Side-chain swaps in an antibody Fv against lysozyme inhibitor

The target is lysozyme inhibitor: MKKTALALALFTLPVYANTHVYECEMSVAEVKNDEICNVVKANYGAMIVDSGEQFYVVRDDRVLSSPYLTRRNGKLSGVGEDKFVYDKSGDVYGVHAKNASYLFDDCKEVG

The starting Fv, with heavy (HC) and light (LC) chains each numbered sequentially, is: VH: QVQLVQSGAEVVKPGASVKVSCKASGYNFRFSTIHWVRQAPGQGLEWIGSIIPLYRTANYAQKFQGRATLTVDTSISTAYMELSRLRSDDTAVYYCTREPYLQPGRMDVWGKGTTVTVSS VL: DIVMTQTPLSLSVTPGQPASISCKSSQSLVDSKGDNMLSWYLQKPGQSPQSLIYKASNRQSGVPDRFSGSGSGTDFTLKISRVEAEDVGVYYCGQNFEFPLTFGSGTKVEIK

The predicted pose of the binder on its target:
Amino acid sequence: MKKTALALALFTLPVYANTHVYECEMSVAEVKNDEICNVVKANYGAMIVDSGEQFYVVRDDRVLSSPYLTRRNGKLSGVGEDKFVYDKSGDVYGVHAKNASYLFDDCKEVG
Amino acid sequence: QVQLVQSGAEVVKPGASVKVSCKASGYNFRFSTIHWVRQAPGQGLEWIGSIIPLYRTANYAQKFQGRATLTVDTSISTAYMELSRLRSDDTAVYYCTREPYLQPGRMDVWGKGTTVTVSS
Amino acid sequence: DIVMTQTPLSLSVTPGQPASISCKSSQSLVDSKGDNMLSWYLQKPGQSPQSLIYKASNRQSGVPDRFSGSGSGTDFTLKISRVEAEDVGVYYCGQNFEFPLTFGSGTKVEIK
Repeated sequence: MKKTALALALFTLPVYANTHVYECEMSVAEVKNDEICNVVKANYGAMIVDSGEQFYVVRDDRVLSSPYLTRRNGKLSGVGEDKFVYDKSGDVYGVHAKNASYLFDDCKEVG
Repeated sequence: QVQLVQSGAEVVKPGASVKVSCKASGYNFRFSTIHWVRQAPGQGLEWIGSIIPLYRTANYAQKFQGRATLTVDTSISTAYMELSRLRSDDTAVYYCTREPYLQPGRMDVWGKGTTVTVSS
Repeated sequence: DIVMTQTPLSLSVTPGQPASISCKSSQSLVDSKGDNMLSWYLQKPGQSPQSLIYKASNRQSGVPDRFSGSGSGTDFTLKISRVEAEDVGVYYCGQNFEFPLTFGSGTKVEIK
């Protein structure tokens, strides 16, 4: 389990009054011609730290930070400096790279 | 190979409800937005709303807010549009169309349409 | 709501000759990525709409190269370099920029 890595990552992340921490399952989707096709559930998930207007993915001693998200057409999204698209709606989070999409769902809030 | 197959024609009375289905195949259903668009006889296209199966979140044109309900059943790759309190001016062909999630602005596949006739 | 104004409302074209359809939006359709969120559709007689062009200038797969889209911001054009019999129908523009999605009133294209 990655509990030690989570503790270190949370220590370095901004925490606001409305911040929520989730433990989510992760799926990896193959992207071809801007179409999501082959989806495989990962052996283990990730922690999501959600501050409302941003979220952070914590996995394998790494932290991936979304840009400041904006709401448009019923969805929160943004394009990061890495050119990845970050989005969320409800309890589902997405990080979309050129050749792969990373999806985080089945999230459970942790204390 | 991407297909959207819609349910058959409906004849209904004013005040009733109708539920139209749109079964998708040939792609991963969770990762496209389904839009619903109608066309009254001799008229143009009118957007009703959309639903993103991944999030199950729906958005509606103001005209249909409170009357239209968009849902999905991901286990059978099917989207539904229910329209309540039907009036004669709801007589139209109702289309579903998909917008790939990673290609926003691209409604690339359309269903054949479902004719709904509201007749007293 | 974004108003989409299409001209002309109808167009009669000699086979093999070009056709051009204008679509103007009441506000810019350029999104945060710089894409022009404007689509063109053809509805052939008795059929559902089919997509021709997305993001102003990108042809859908399977659409012949005689169809081209151009324009930006609020002014867009669909061109058919040589109209063929199978091109008959009603052409719609539609914006994919913001909800509610809205469409032009259509341009009926006939040959002869």

All structures and binding outcomes here are computed predictions, untested by experiment.

The first variant combines HC Y55F and LC F99Y. HC Y55 hydrogen-bonds to target D87 and lies against K88, S89 and V92, while LC F99 meets target N73 through packing and a backbone hydrogen bond. The pair is predicted to be helpful and becomes the baseline, the design on which further swaps are made. HC F55 trades the hydrogen bond for packing against D87, and LC Y99 keeps the N73 contacts. The HC hydroxyl seems dispensable, but the contacts do not explain the gain.

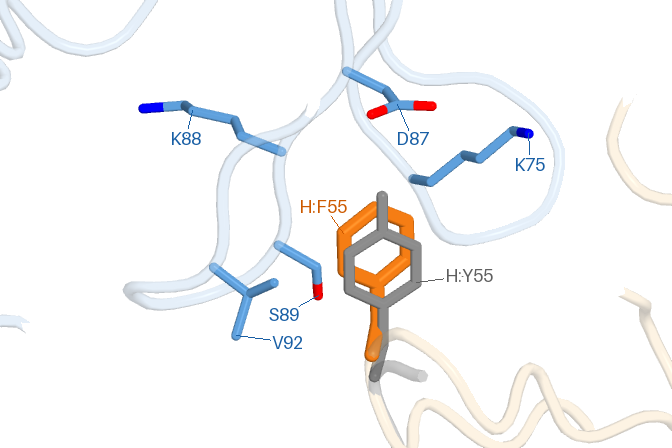
HC Y55F beside target D87, K88, S89 and V92, with the old side chain gray, the new one orange and the target blue. Only one of the repeated predictions is pictured each time, with dashes for its possible hydrogen bonds; only those that persist from model to model count as bonds in the text.

The next variant carries HC F31I, R98S and Y101H with LC F97I. HC F31 rests on target A29, I36, V39 and L103, and HC R98 forms a salt bridge with target E35. HC Y101 hydrogen-bonds to target K75 and D87 and touches H96, while LC F97 makes backbone hydrogen bonds with target R72 and N73. By the model, this variant is far less likely to bind and has no reliable placement. Losing a charge pair and aromatic surface together is a plausible cause.

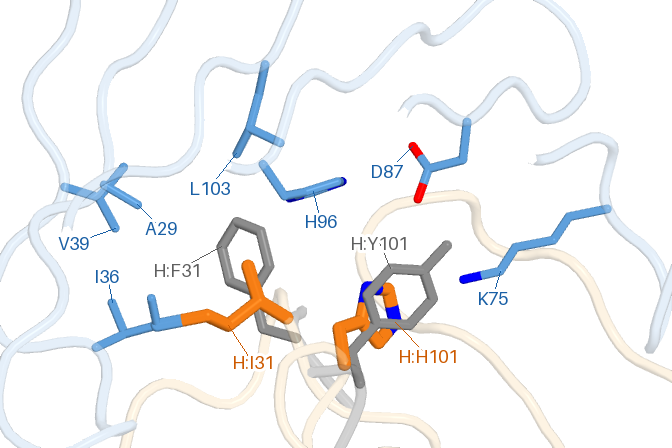
HC Y101H and F31I among target I36, V39, K75, D87, H96 and L103.

Another variant adds HC L54Y and Y101F to the reversions HC F55Y and LC Y99F. HC L54 touches target L103, HC Y101 bonds to target K75 and D87, HC F55 covers target D87 to S89 and V92, and LC Y99 meets target N73. The set is predicted to be very harmful, leaving the binding geometry uncertain. Since the starting design accommodates both reverted residues, suspicion falls on the bulk at HC 54 or the lost hydrogen bonding at HC 101.

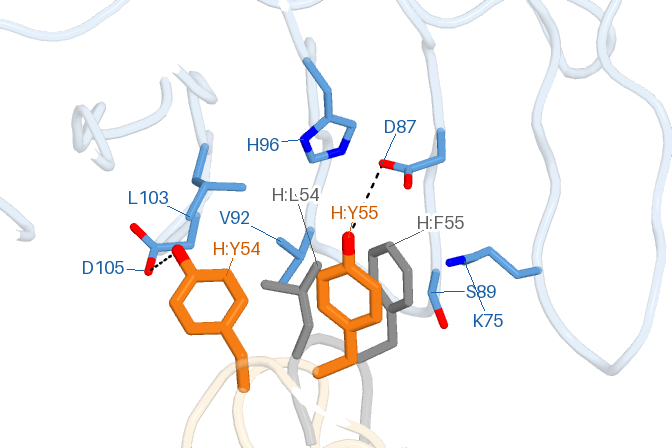
HC F55Y and L54Y near target D87, S89, V92 and L103.

HC Y101H then appears with HC R106K, LC S32G and LC M37L. Of the old residues, only HC Y101 has lasting contacts, with target K75, D87 and H96. The model finds this variant more likely to bind, and all four swaps enter the baseline. HC H101 keeps a hydrogen bond to D87 and leans on target I36. HC F55 gains target K75 and LC K33 gains target V79, while HC T57 loses a hydrogen bond to target S89. HC D108 also ceases to sit near target E35, possibly easing repulsion between the acids. No single swap can be credited, but histidine is evidently acceptable at HC 101.

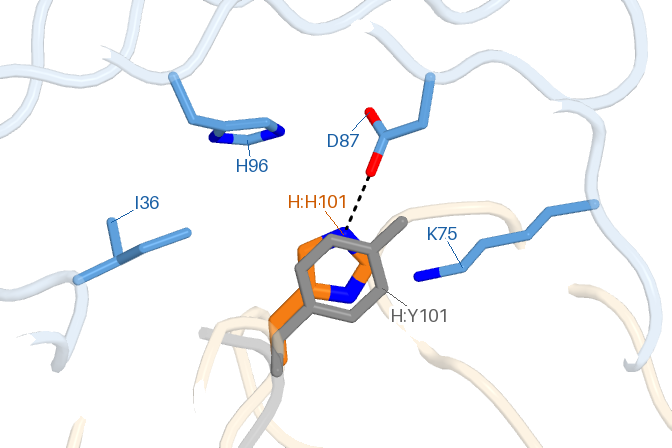
HC Y101H with target I36, K75, D87 and H96.

HC H101Q alone replaces the histidine that touches target I36 and bonds to D87. The swap is predicted to be harmful and is dropped. Glutamine makes both of the same contacts, and HC L54 even gains target V92, so the contacts offer no explanation. Perhaps a ring holds its polar group in place at less cost than a flexible amide.

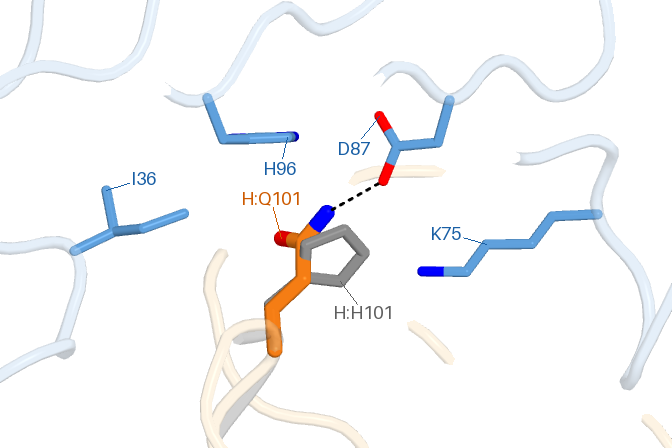
HC H101Q beside target I36, K75, D87 and H96.

The following variant joins HC Y27R, F55Y and L102H to LC E98S. HC Y27 only grazes target E35, as LC E98 does target R72 and N73. HC F55 lies across target K75, D87, K88, S89 and V92, and HC L102 nestles against target V31, I36 and H96. Binding is much less likely by the model, which settles on no convincing complex. A polar ring in the leucine's largely hydrophobic site may be responsible, although that swap is not isolated.

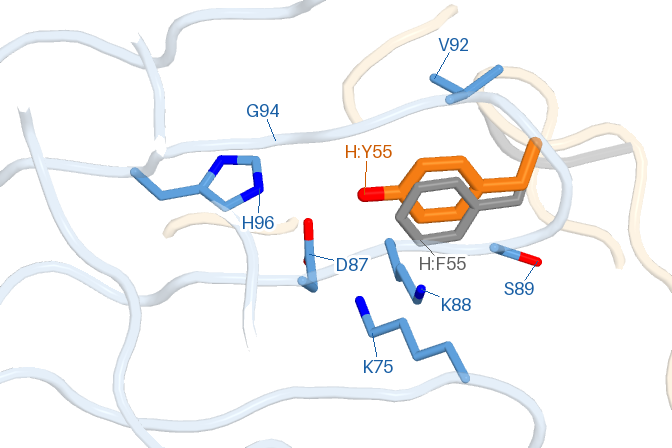
HC F55Y near target K75, D87, K88, S89 and V92.

LC D31Y replaces an aspartate in marginal contact with target R72. It is predicted to be harmless but brings no advantage, so the baseline stands. The tyrosine lies against R72, while LC K33 loses target V79 and LC F97 loses its backbone bond with target N73. The gain and losses may cancel.

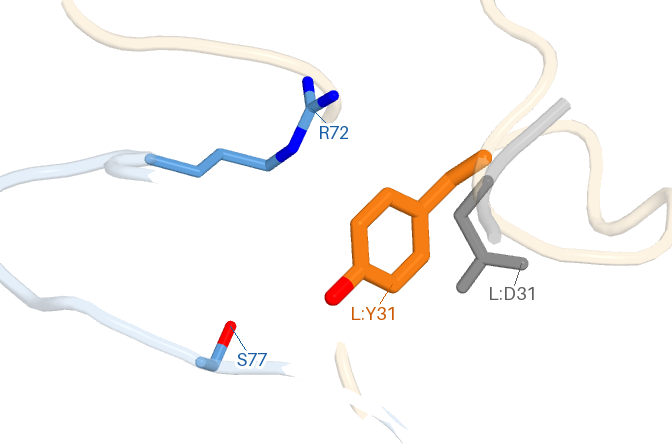
LC D31Y with target R72 and S77.

HC F55Y now comes alone, restoring the hydroxyl to the ring that covers target K75, D87, K88, S89 and V92. The variant is about as likely to bind, by the model, and phenylalanine stays. Tyrosine recovers the hydrogen bond to D87, and contact with K75 passes to HC H101. The bond may only repay the cost of stripping water from the hydroxyl. This swap is therefore an unlikely cause of the large losses in the earlier sets containing it.

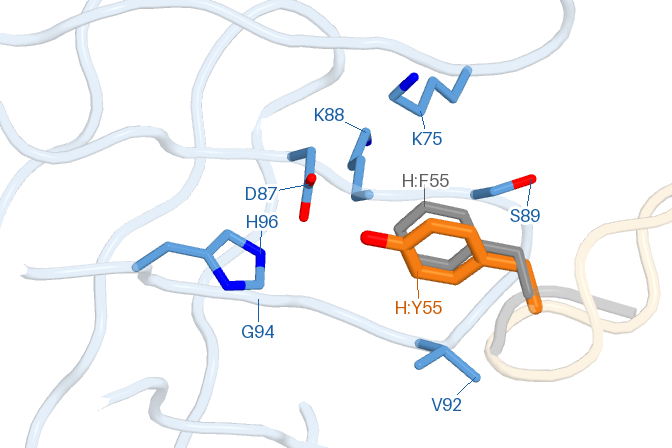
HC F55Y against target K75, D87, K88, S89 and V92.

HC Q103H alters a glutamine that hydrogen-bonds to the backbone of target N33 and D34 and rests against D34. This swap is predicted to be harmful and is not kept. Histidine retains the N33 bond and the packing but loses the D34 bond, and new contacts from HC H101 to target K75 and HC L102 to target D34 do not compensate. The amide probably suits this loop's backbone better.

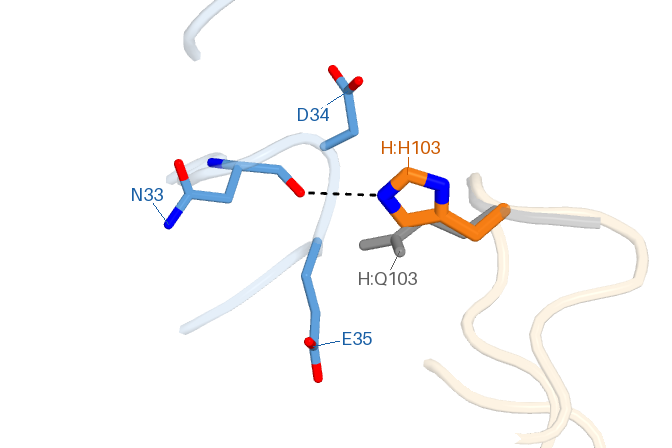
HC Q103H beside target N33, D34 and E35.

HC P53I changes a CDR-H2 proline that has no persistent contact with the target. By the model, the variant is far more likely to bind, and it becomes the baseline. Isoleucine makes no lasting contact either, but HC I52 and T57 now press on target G74, and HC T57 regains its hydrogen bond to target S89. The effect appears indirect: removing proline's backbone constraint may let the loop settle against the target.

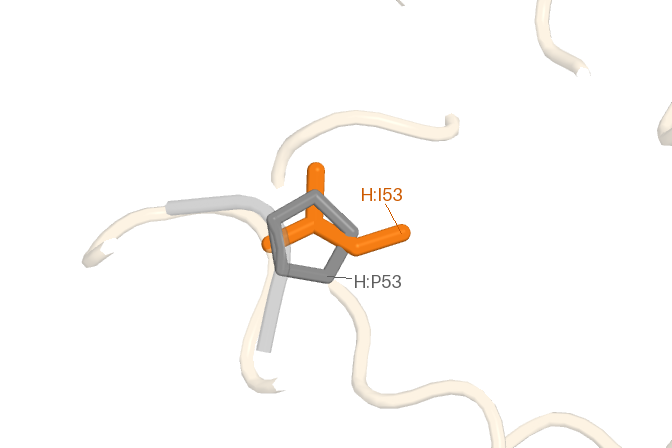
HC P53I, with no target residue near enough to be drawn.

HC P100R and L102K are next made together. The proline touches target E35, and the leucine target V31, I36 and H96. The pair is predicted to be very harmful, and no dependable arrangement of the complex emerges. Arginine might in principle pair with E35, but replacing proline could reshape CDR-H3, and lysine would bring a charge onto nonpolar side chains.

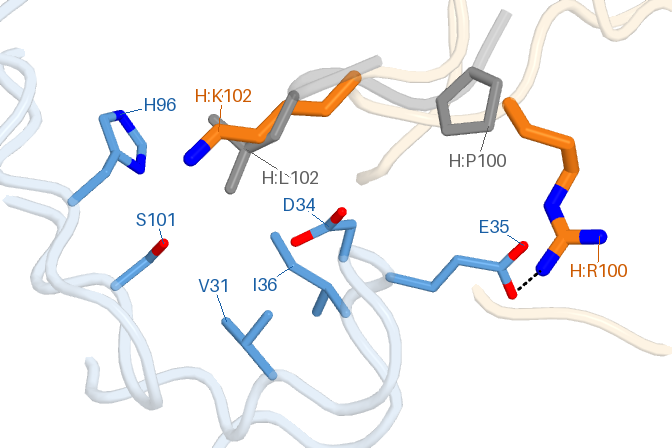
HC L102K and P100R near target V31, E35, I36 and H96.

HC F31W and L102Y enlarge two hydrophobic residues. In this baseline HC F31 covers target A29, I36, C37, V39 and L103, and HC L102 covers target V31, I36 and H96. The model makes this variant much less likely to bind. Tryptophan exchanges C37 for target S101, while tyrosine leaves V31 and I36 for target V85 and hydrogen-bonds to target D87 and H96. HC H101 switches its bond from D87 to S101, and HC I52 and P100 lose their target contacts. The larger rings seem to disturb a fit that new hydrogen bonds cannot replace.

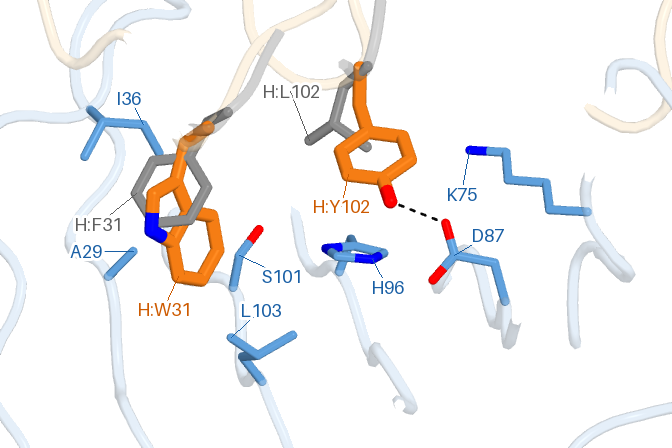
HC F31W and L102Y among target A29, I36, D87, H96, S101 and L103.

HC N59T changes a residue that just brushes target N73 and G74. The swap is predicted to be harmless, with no benefit, and is not adopted. Threonine skims only G74, and HC I52 gains target K75. This peripheral position probably contributes little with either side chain.

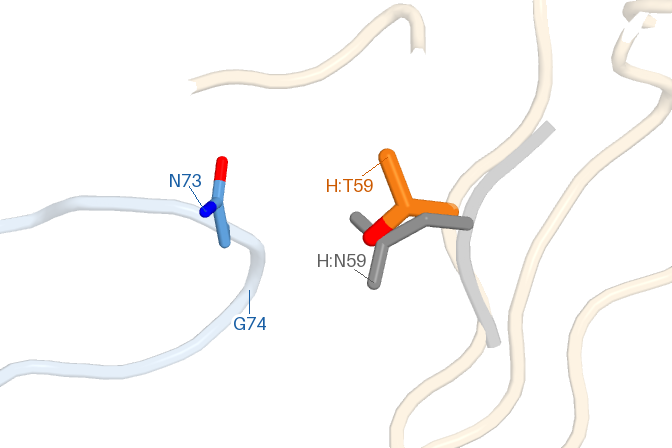
HC N59T beside target N73 and G74.

A further variant combines HC F31I, L54S and R98K with LC Y99A. HC F31 occupies the hydrophobic patch around target I36, HC L54 lightly touches target V92 and L103, HC R98 pairs with target E35, and LC Y99 holds target N73. The combination is predicted to be very harmful, with no trustworthy placement from which to read contacts. Smaller side chains probably give up packing, and lysine may not reproduce arginine's geometry, but these effects cannot be separated.

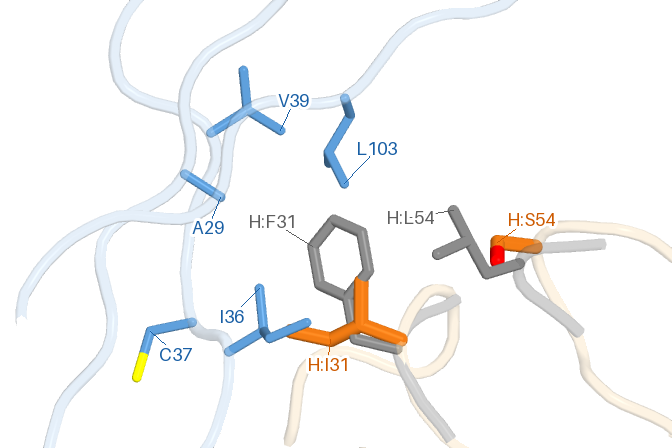
HC F31I and L54S, laid onto the baseline's pose, with target A29, I36, C37, V39 and L103.

The best design carries HC P53I, Y55F, Y101H and R106K with LC S32G, M37L and F99Y. By the model, it is far more likely to bind than the starting Fv, and its interface is confidently predicted.

Its sequence is: VH: QVQLVQSGAEVVKPGASVKVSCKASGYNFRFSTIHWVRQAPGQGLEWIGSIIILFRTANYAQKFQGRATLTVDTSISTAYMELSRLRSDDTAVYYCTREPHLQPGKMDVWGKGTTVTVSS VL: DIVMTQTPLSLSVTPGQPASISCKSSQSLVDGKGDNLLSWYLQKPGQSPQSLIYKASNRQSGVPDRFSGSGSGTDFTLKISRVEAEDVGVYYCGQNFEYPLTFGSGTKVEIK

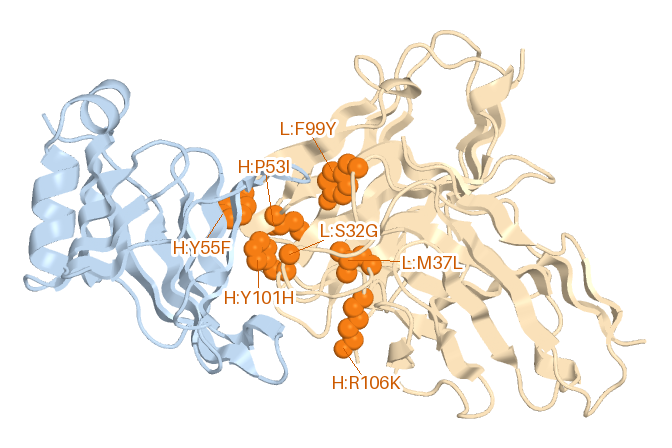
The whole final complex, with the target pale blue, the binder pale orange and the side chains that differ from the start as orange spheres.

Against this target, the predictions favor moderately sized hydrophobic side chains around target I36: phenylalanine at HC 31 and leucine at HC 102. Nearby, HC R30 and R98 pair with target D105 and E35, histidine at HC 101 bonds to target D87, and glutamine at HC 103 engages the backbone of target N33. Either phenylalanine or tyrosine serves at HC 55, while the aromatic LC F97 and Y99 hold target R72 and N73 through packing and backbone bonds. The clearest single gain comes from isoleucine in place of proline at HC 53, which apparently helps its neighbors reach target G74 and S89.

The predictions disfavor glutamine at HC 101 and histidine at HC 103. On the less certain evidence of combined swaps, they also argue against resizing HC F31, replacing HC R98 or P100, and putting a polar, charged or bulkier side chain at HC 102.